# Shaping a nanobody against a fungal TUDOR domain protein

The target is a hypervirulence associated TUDOR domain-containing protein from the leotiomyceta fungi, or possibly one domain of it. Its binding site spans several strands, nearby loops and part of a helix, mixing nonpolar and charged side chains.

Target sequence: MSEIIKDKDGQPIQEGDDVFTPIRGGKHQGEVEKIVTTQEEAKAENVKNPPKVLFTDQHGHGVSHNPETLRHVDK

Starting nanobody (VHH): QLQLVESGGGLVQAGGSLRLSCTASGSSISMGWFRQGPGKEREFVASIFVGSGITYYVDSVKGRFTISRDNAKNTLYLQMNSLKSEDTAVYYCAAMDHDDDEGDYHWGKGTRVTVSS

In silico complex, binder last:
């Protein structure tokens, strides 16, 4: 049984969720496109140390972040 | 050391099509196309994740432009159809080379696209 991938606040992360993480000078925010949980997926995406959350940020950059650095965007 | 070399720009009539190419010297997690029109700031056009192939487009090009990638050739493409004069710009290939937000976003030198009416 796979572990549930959770954000910084302990909320489960799923594809389609709106998430963000602060960075220097602002934040990266976007809709979760893929959650990478296995080494095979990590190799395919050129990322290291799964799990990783992939999204396209507000500037058009495809980014990868550790789940524990993310928060869900409040509605 | 990630190097990006764009090609395929040129002069094309409105309503026409053009395909841009960008060859990368190394691996990346995502690639994209940006453009800078005369007197304007550089703007996002389209992006693709290398592994999953998931794509994103700015609204103004949806349905007209298609981003794609040939993983075996490490080459990014932008198929531009139904071109308009407002698509005139220098188009830049870009790539993110690391899986954390501390990585660098790399840029090519650009290829010029001019759409004449």
């Amino acid at each position: 049984m796979s572990e549930i991938i959770k954000d910084k606040d302990g909320q489960p992360i799923q594809e389609g969720d709106d998430v963000f993480t602060p960075i220097r000078g602002g934040k990266h925010q976007g809709e979760v496109e893929k959650i990478v949980t296995t080494q095979e997926e990590a190799k395919a995406e050129n990322v290291k140390n799964p799990p990783k959350v992939l999204f396209t940020d507000q500037h058009g950059h495809g980014v990868s972040h550790n789940p524990e650095t993310l928060r869900h965007v409040d509605k | 050391q990630l190097q990006l070399v764009e090609s395929g720009g040129g002069l094309v009539q409105a309503g026409g099509s053009l395909r841009l190419s960008c060859t990368a010297s190394g691996s990346s997690i995502s690639m994209g196309w940006f453009r800078q029109g005369p007197g304007k700031e550089r703007e996002f056009v389209a992006s693709i994740f290398v592994g999953s192939g998931i794509t994103y487009y700015v609204d103004s090009v949806k349905g007209r432009f298609t981003i794609s990638r040939d993983n075996a050739k490490n080459t990014l493409y932008l198929q531009m159809n139904s071109l308009k004069s407002e698509d005139t710009a220098v188009y830049y290939c870009a790539a993110m080379d690391h899986d954390d937000d501390e990585g660098d976003y790399h840029w090519g030198k650009g290829t010029r696209v001019t759409v004449s009416s």

Nothing here comes from measurement: every structure and effect is predicted. Numbering runs sequentially along each chain, without an antibody scheme. Target residues are always marked as such, and all others belong to the binder.

At the start, Phe49 lies against target Leu54, Phe55, Gly62 and Val63, and Ile29 against target Asn46 and Val63. Phe34 and Tyr105 meet target His61, while Asp100 forms a salt bridge with target Lys52. Each step makes swaps in the best design so far, called the reference, and is compared with it.

## The strand surface and its rim

Would Phe49Trp with His98Asn be predicted to mature affinity? Yes, predicted affinity rises greatly. Trp49 covers the same target residues as Phe49, and its larger ring may fill that surface better. Asn98 hydrogen-bonds to the backbone of target Asn46, whereas His98 has no lasting partner.

The binder also shifts. Ile29 trades target Asn46 for target Val47 and Ser64, Met96 reaches target Val63, and Ser52 and Ile54 release target Glu45 and Glu33, respectively. Neither swap can take sole credit, and both enter the reference.

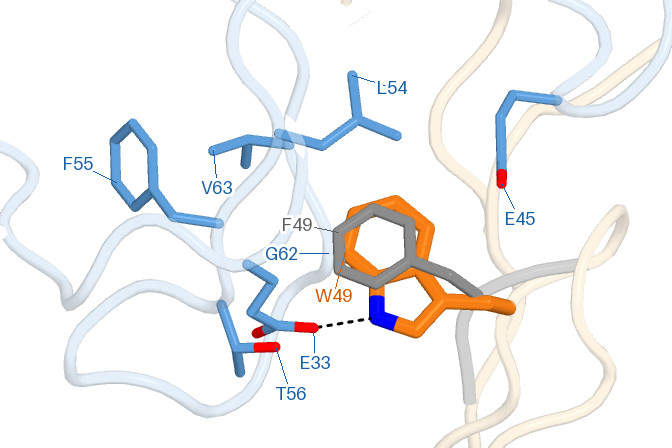
Phe49Trp beside target Leu54, Phe55, Gly62 and Val63, with the old side chain gray, the new one orange and target residues blue. These views use one predicted model apiece and draw its polar contacts as dashes; the text follows the consensus of the predictions, so the two can differ.

Is the Glu102Tyr and Tyr105Asp variant predicted to bind less well than the reference? Yes, weaker binding is predicted. Tyr102 only grazes target His28 and His65, replacing a glutamate with no settled contact. Asp105 stays against target His61 but lacks the tyrosine's contact with target Val63. Reduced nonpolar cover may contribute, and the pair is dropped.

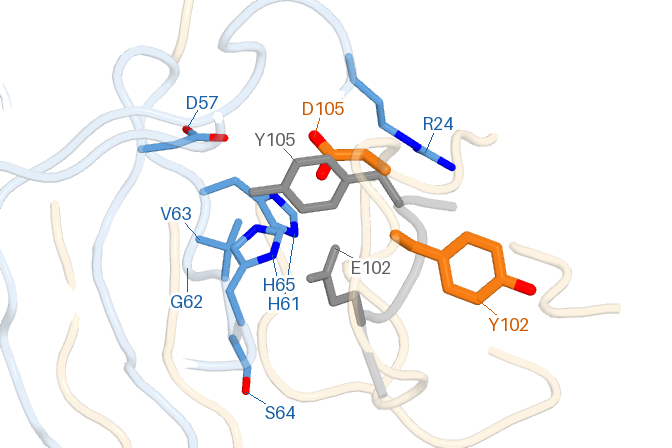
Tyr105Asp and Glu102Tyr, with target Arg24, His61, Val63 and His65.

Does Ile29Leu with Gly103Leu improve modelled recognition of the target? No, predicted recognition worsens sharply. Leu29 keeps target Val63 and Ser64 but loses target Val47, while Leu103 merely brushes target His28 and His65. New hydrogen bonds from Ser27 to target Asn46 and from Asp100 to target Asn49 do not compensate. Isoleucine's branching may fit better, or the loop may need glycine's flexibility.

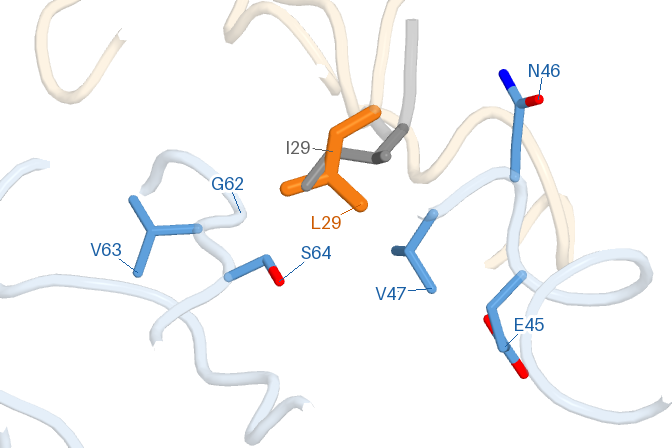
Ile29Leu beside target Val47, Val63 and Ser64.

Which direction does computed affinity move with Ile29Arg and Asp101Leu? Steeply downward, by prediction. In the reference, Ile29 sits against target Val47, Val63 and Ser64, and Asp101 skims target Ser64 and Asn66. The variant cannot be placed reliably, so its contacts are unknown. A long, charged arginine plausibly suits those valines poorly.

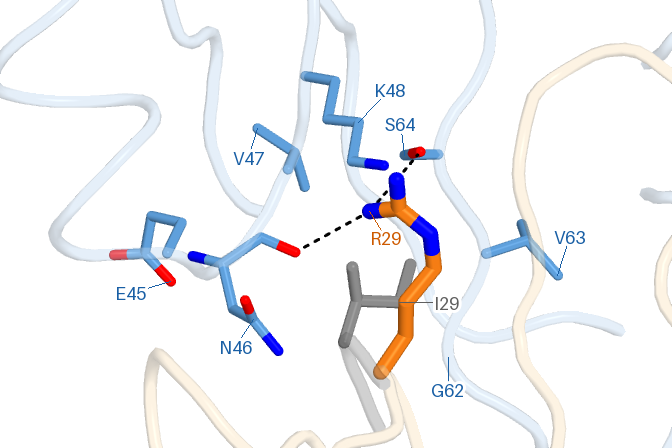
Ile29Arg with target Val47, Lys48, Val63 and Ser64.

Would Ser30Thr with Glu102Asp be expected to mature affinity? No, it severely erodes predicted affinity, and no dependable binding arrangement emerges. Ser30 lies against target Gly62 and hydrogen-bonds to its backbone, while Glu102 has no regular partner. Threonine's extra methyl group might crowd that close approach, although an effect of Asp102 cannot be excluded.

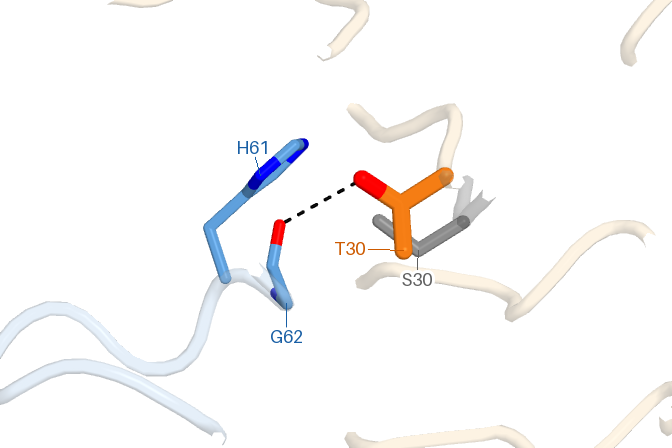
Ser30Thr beside target His61 and Gly62.

Is weaker binding expected from Met96Leu with Asp101Thr? Yes, much weaker binding is expected, and the binder's position becomes uncertain. Met96 rests on target Val63, with Asp101 at the fringe of the site. Leucine is also nonpolar, but its branched shape may fit less easily than a flexible, unbranched chain. Thr101 could equally disturb the loop.

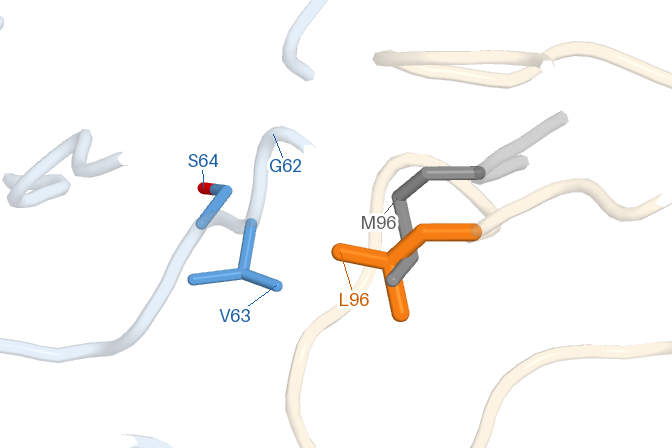
Met96Leu near target Gly62, Val63 and Ser64.

Does Trp49Leu with Asn98His improve predicted recognition? No, modelled recognition is far poorer, with no trustworthy placement on the target. The swaps remove both the broad ring over target Leu54, Phe55, Gly62 and Val63 and the asparagine that bonds to the backbone of target Asn46. The starting design does dock with His98, which suggests that leucine is a poor substitute for an aromatic ring here.

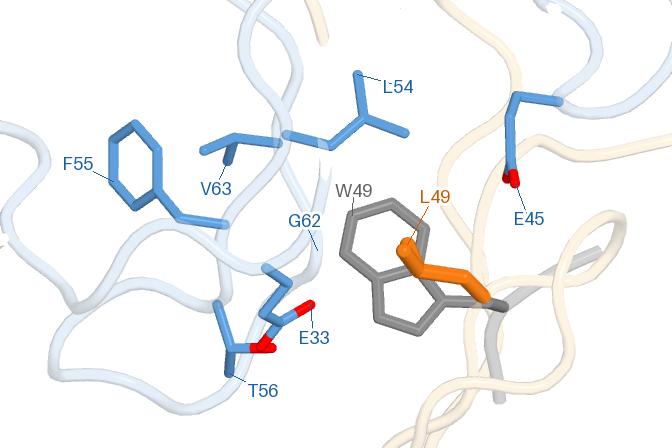
Trp49Leu with target Leu54, Phe55, Gly62 and Val63.

Where does modelled affinity go with Ile29Asn and Tyr105Asp? Far downward in the prediction, leaving the complex too uncertain to read. Ile29 and Tyr105 both touch target Val63 in the reference, and they also cover target Val47 and His61, respectively. Small polar replacements probably shield this patch less well and are harder to strip of water.

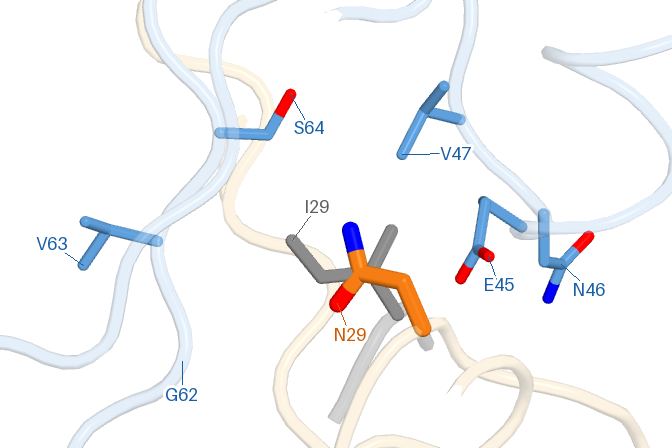
Ile29Asn near target Val47, Val63 and Ser64.

## The target's Asn46 loop and His61 strand

Would Ser27Arg with Asn98Leu be predicted to mature affinity? No, computed affinity falls heavily, and no clear docking is found. Ser27 only skirts target Asn46, whereas Asn98 hydrogen-bonds to that residue's backbone. A leucine side chain cannot form such a bond, and arginine adds bulk and positive charge near a loop that carries target Lys48. Either could be responsible.

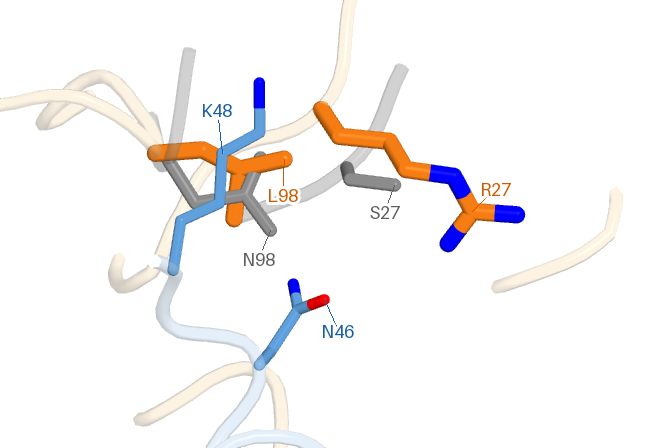
Asn98Leu and Ser27Arg with target Asn46 and Lys48.

Would poorer binding be expected from Ser30Leu with Tyr105Leu? Yes, far poorer binding is predicted. Leu30 lacks the small hydroxyl side chain that bonds to the backbone of target Gly62, and Leu105 replaces a ring lying on target His61 and Val63. The new contacts cannot be determined, but crowding at position 30 would fit both this result and the threonine variant.

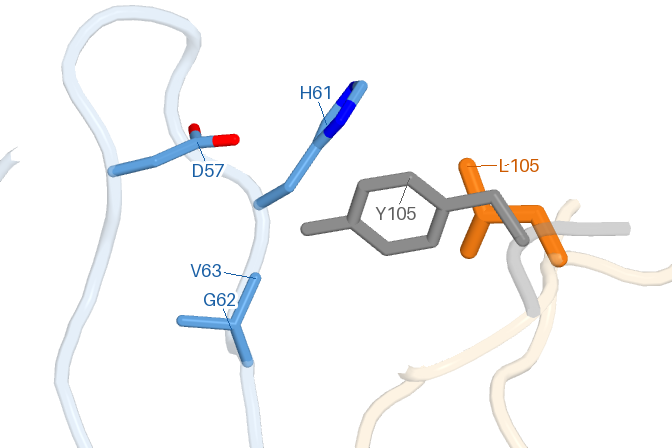
Tyr105Leu beside target His61 and Val63.

Does Met96Glu with Tyr105Pro confer improved recognition, as modelled? Yes, predicted recognition improves greatly. Glu96 keeps methionine's contact with target Val63 and adds target His61. Pro105 remains on target His61 while giving up target Val63, and elsewhere Tyr56 settles against target Glu33.

Glutamate's unbranched stem may preserve the packing while offering the histidine a polar neighbour, and proline may steady the loop. Their separate contributions are unknown, but an aromatic ring at position 105 is evidently dispensable in this pairing. Both swaps join Trp49 and Asn98 in the reference.

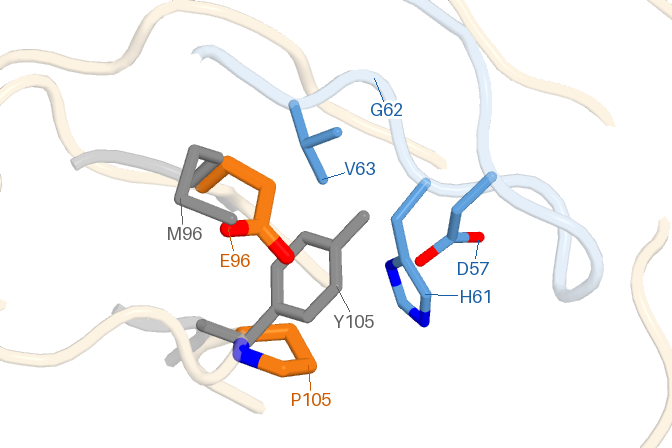
Tyr105Pro and Met96Glu with target His61, Gly62 and Val63.

## The charged borders and the central patch

Which way does computed affinity move with Ser28Ala and Asp101Glu? Essentially nowhere; predicted affinity stays about level. Position 28 bonds to target Asn46 through its own backbone, so alanine can serve as serine does. Neither acid at position 101 holds a persistent contact. The reference is kept without these swaps.

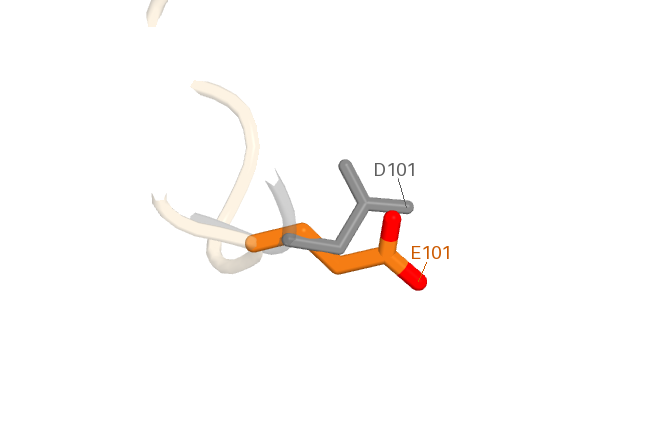
Asp101Glu, with no target residue near enough to be drawn.

Would Tyr56Ser with Asn98Asp be an affinity-maturing change, as modelled? No, it erodes predicted affinity. The short Ser56 loses tyrosine's packing and hydrogen bond with target Glu33. Asp98 gives up bonding to target Asn46, but lies against target Val47 and Lys48, hydrogen-bonds to target Ser64 and the backbone of target Lys48, and forms a salt bridge with target Lys52.

Meanwhile, Glu96 gains target Gly62 and Ile29 loses target Val47. The new polar contacts may fail to repay the lost packing and the cost of partly burying a charge.

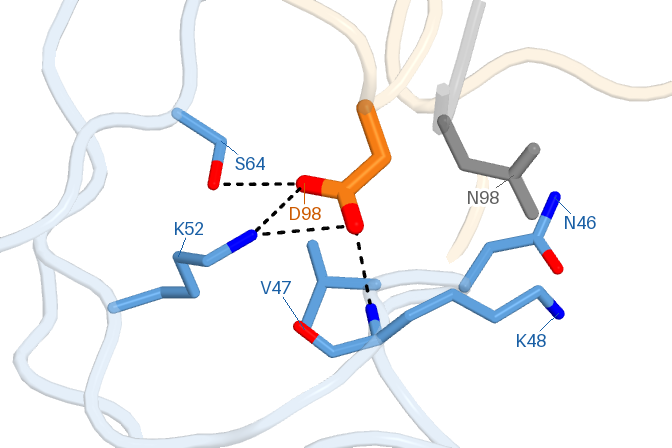
Asn98Asp among target Asn46, Val47, Lys48, Lys52 and Ser64.

Is the Trp49Phe and Glu96Met variant predicted to bind less well? Yes, much weaker binding is expected. In the current reference, Trp49 also hydrogen-bonds to target Glu33. Phenylalanine, which has no ring NH, loses that bond. Both replacements lose target Val63, and Ile29 slips from target Val47 to target Asn46.

Ser52 regains its backbone bond to target Glu45 and Tyr56 touches target Thr56, without making up the difference. Looser packing around the target's valines is a plausible part of the cost.

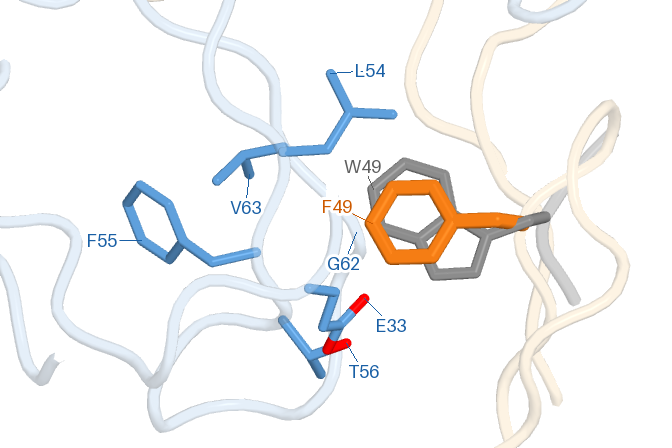
Trp49Phe with target Glu33, Leu54, Phe55 and Val63.

Does Ala94Asn with Glu102Trp give better predicted recognition? No, computed recognition worsens greatly. Asn94 turns alanine's faint contact with target His61 into a hydrogen bond. Trp102 loses the backbone bond that Glu102 now makes to target Arg24 and finds no stable alternative. This exchange hardly explains so large a drop, though strain within the binder is one possibility.

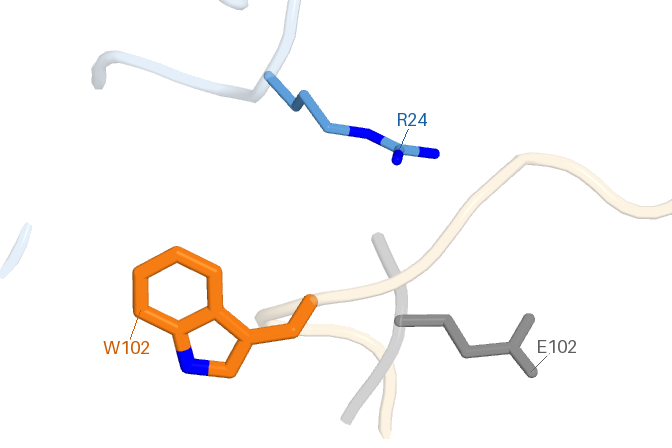
Glu102Trp near target Arg24.

In which direction do Ser28His and Trp49Arg move predicted affinity? Sharply downward, as modelled, with no convincing bound arrangement. The backbone bond from position 28 to target Asn46 survives with alanine, though histidine is bulkier. Arg49 could in principle pair with target Glu33, but it probably cannot replace tryptophan's broad face over target Leu54, Phe55, Gly62 and Val63.

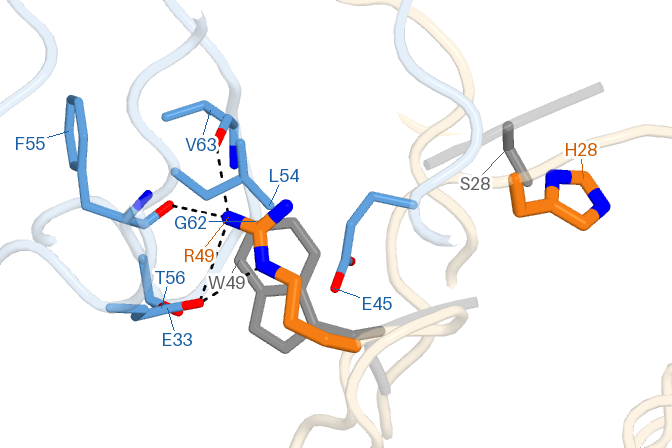
Trp49Arg and Ser28His, with target Glu33, Glu45, Leu54, Phe55 and Val63.

Would Asp100Trp with Asp104Trp be expected to mature affinity? No, predicted affinity drops steeply, and the binder's placement is unresolved. Asp100 forms a salt bridge with target Lys52, as Asp104 does with target Arg24. Bulky, neutral tryptophans cannot supply either charge pairing, which likely contributes to the loss.

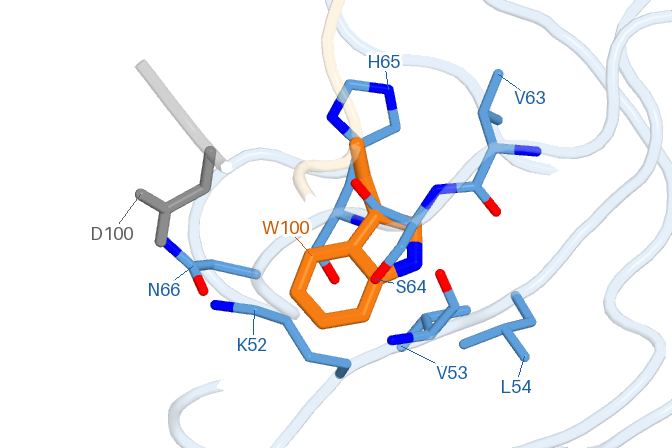
Asp100Trp near target Lys52, Ser64 and Asn66, with the variant laid onto the reference's pose.

Would weaker binding be expected with Tyr56Arg and Asn98Thr? Yes, weaker binding is predicted. Arg56 replaces tyrosine's contacts at target Glu33 with a salt bridge, and both touches and hydrogen-bonds to target Thr56. Thr98 keeps none of asparagine's hold on target Asn46 and Lys48. That loss may outweigh any benefit from arginine, and the pair is dropped.

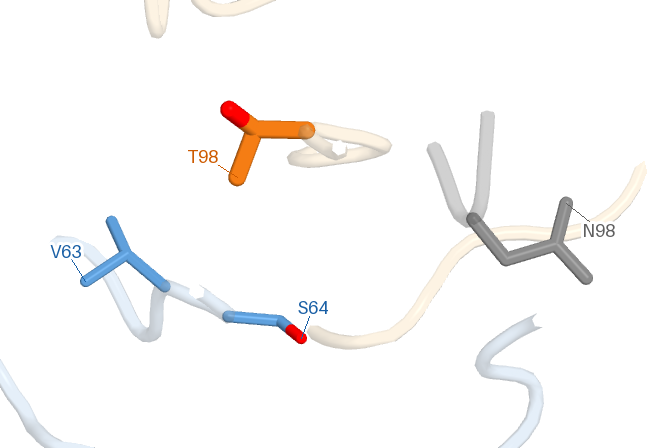
Asn98Thr with target Val63 and Ser64, the old binder being laid onto the new pose.

## The whole interface

The best design carries Phe49Trp, Met96Glu, His98Asn and Tyr105Pro. It is predicted to bind far better than the starting nanobody, and its interface is modelled with confidence.

Final nanobody: QLQLVESGGGLVQAGGSLRLSCTASGSSISMGWFRQGPGKEREFVASIWVGSGITYYVDSVKGRFTISRDNAKNTLYLQMNSLKSEDTAVYYCAAEDNDDDEGDPHWGKGTRVTVSS

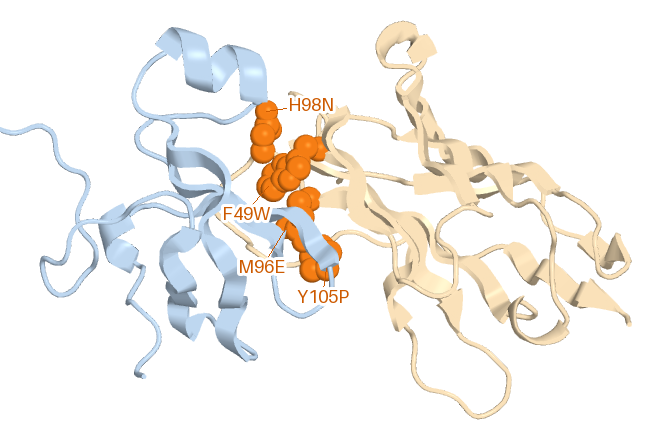
The final complex, with the target pale blue, the binder pale orange and the side chains that differ from the start as orange spheres.

Because every step pairs its swaps, preferences at single positions remain inferences. At the centre, the predictions favor close packing around target Gly62 and Val63: tryptophan at binder position 49, which also bonds to target Glu33, isoleucine at 29, reaching target Val47, and a small serine at 30 against the target backbone. They favor Glu96 together with Pro105 at target His61, alongside Phe34 and Trp107.

At the edges, they favor Asn98 for hydrogen bonding to target Asn46, Tyr56 against target Glu33, and acidic side chains at 100 and 104 facing target Lys52 and Arg24. Mild swaps at 28 and 101 appear tolerated.

The predictions argue against polar residues at 29, extra bulk at 30, nonaromatic residues at 49 and large rings in place of the loop's acids. They also disfavor gaining a hydrogen bond or salt bridge at the expense of these established contacts.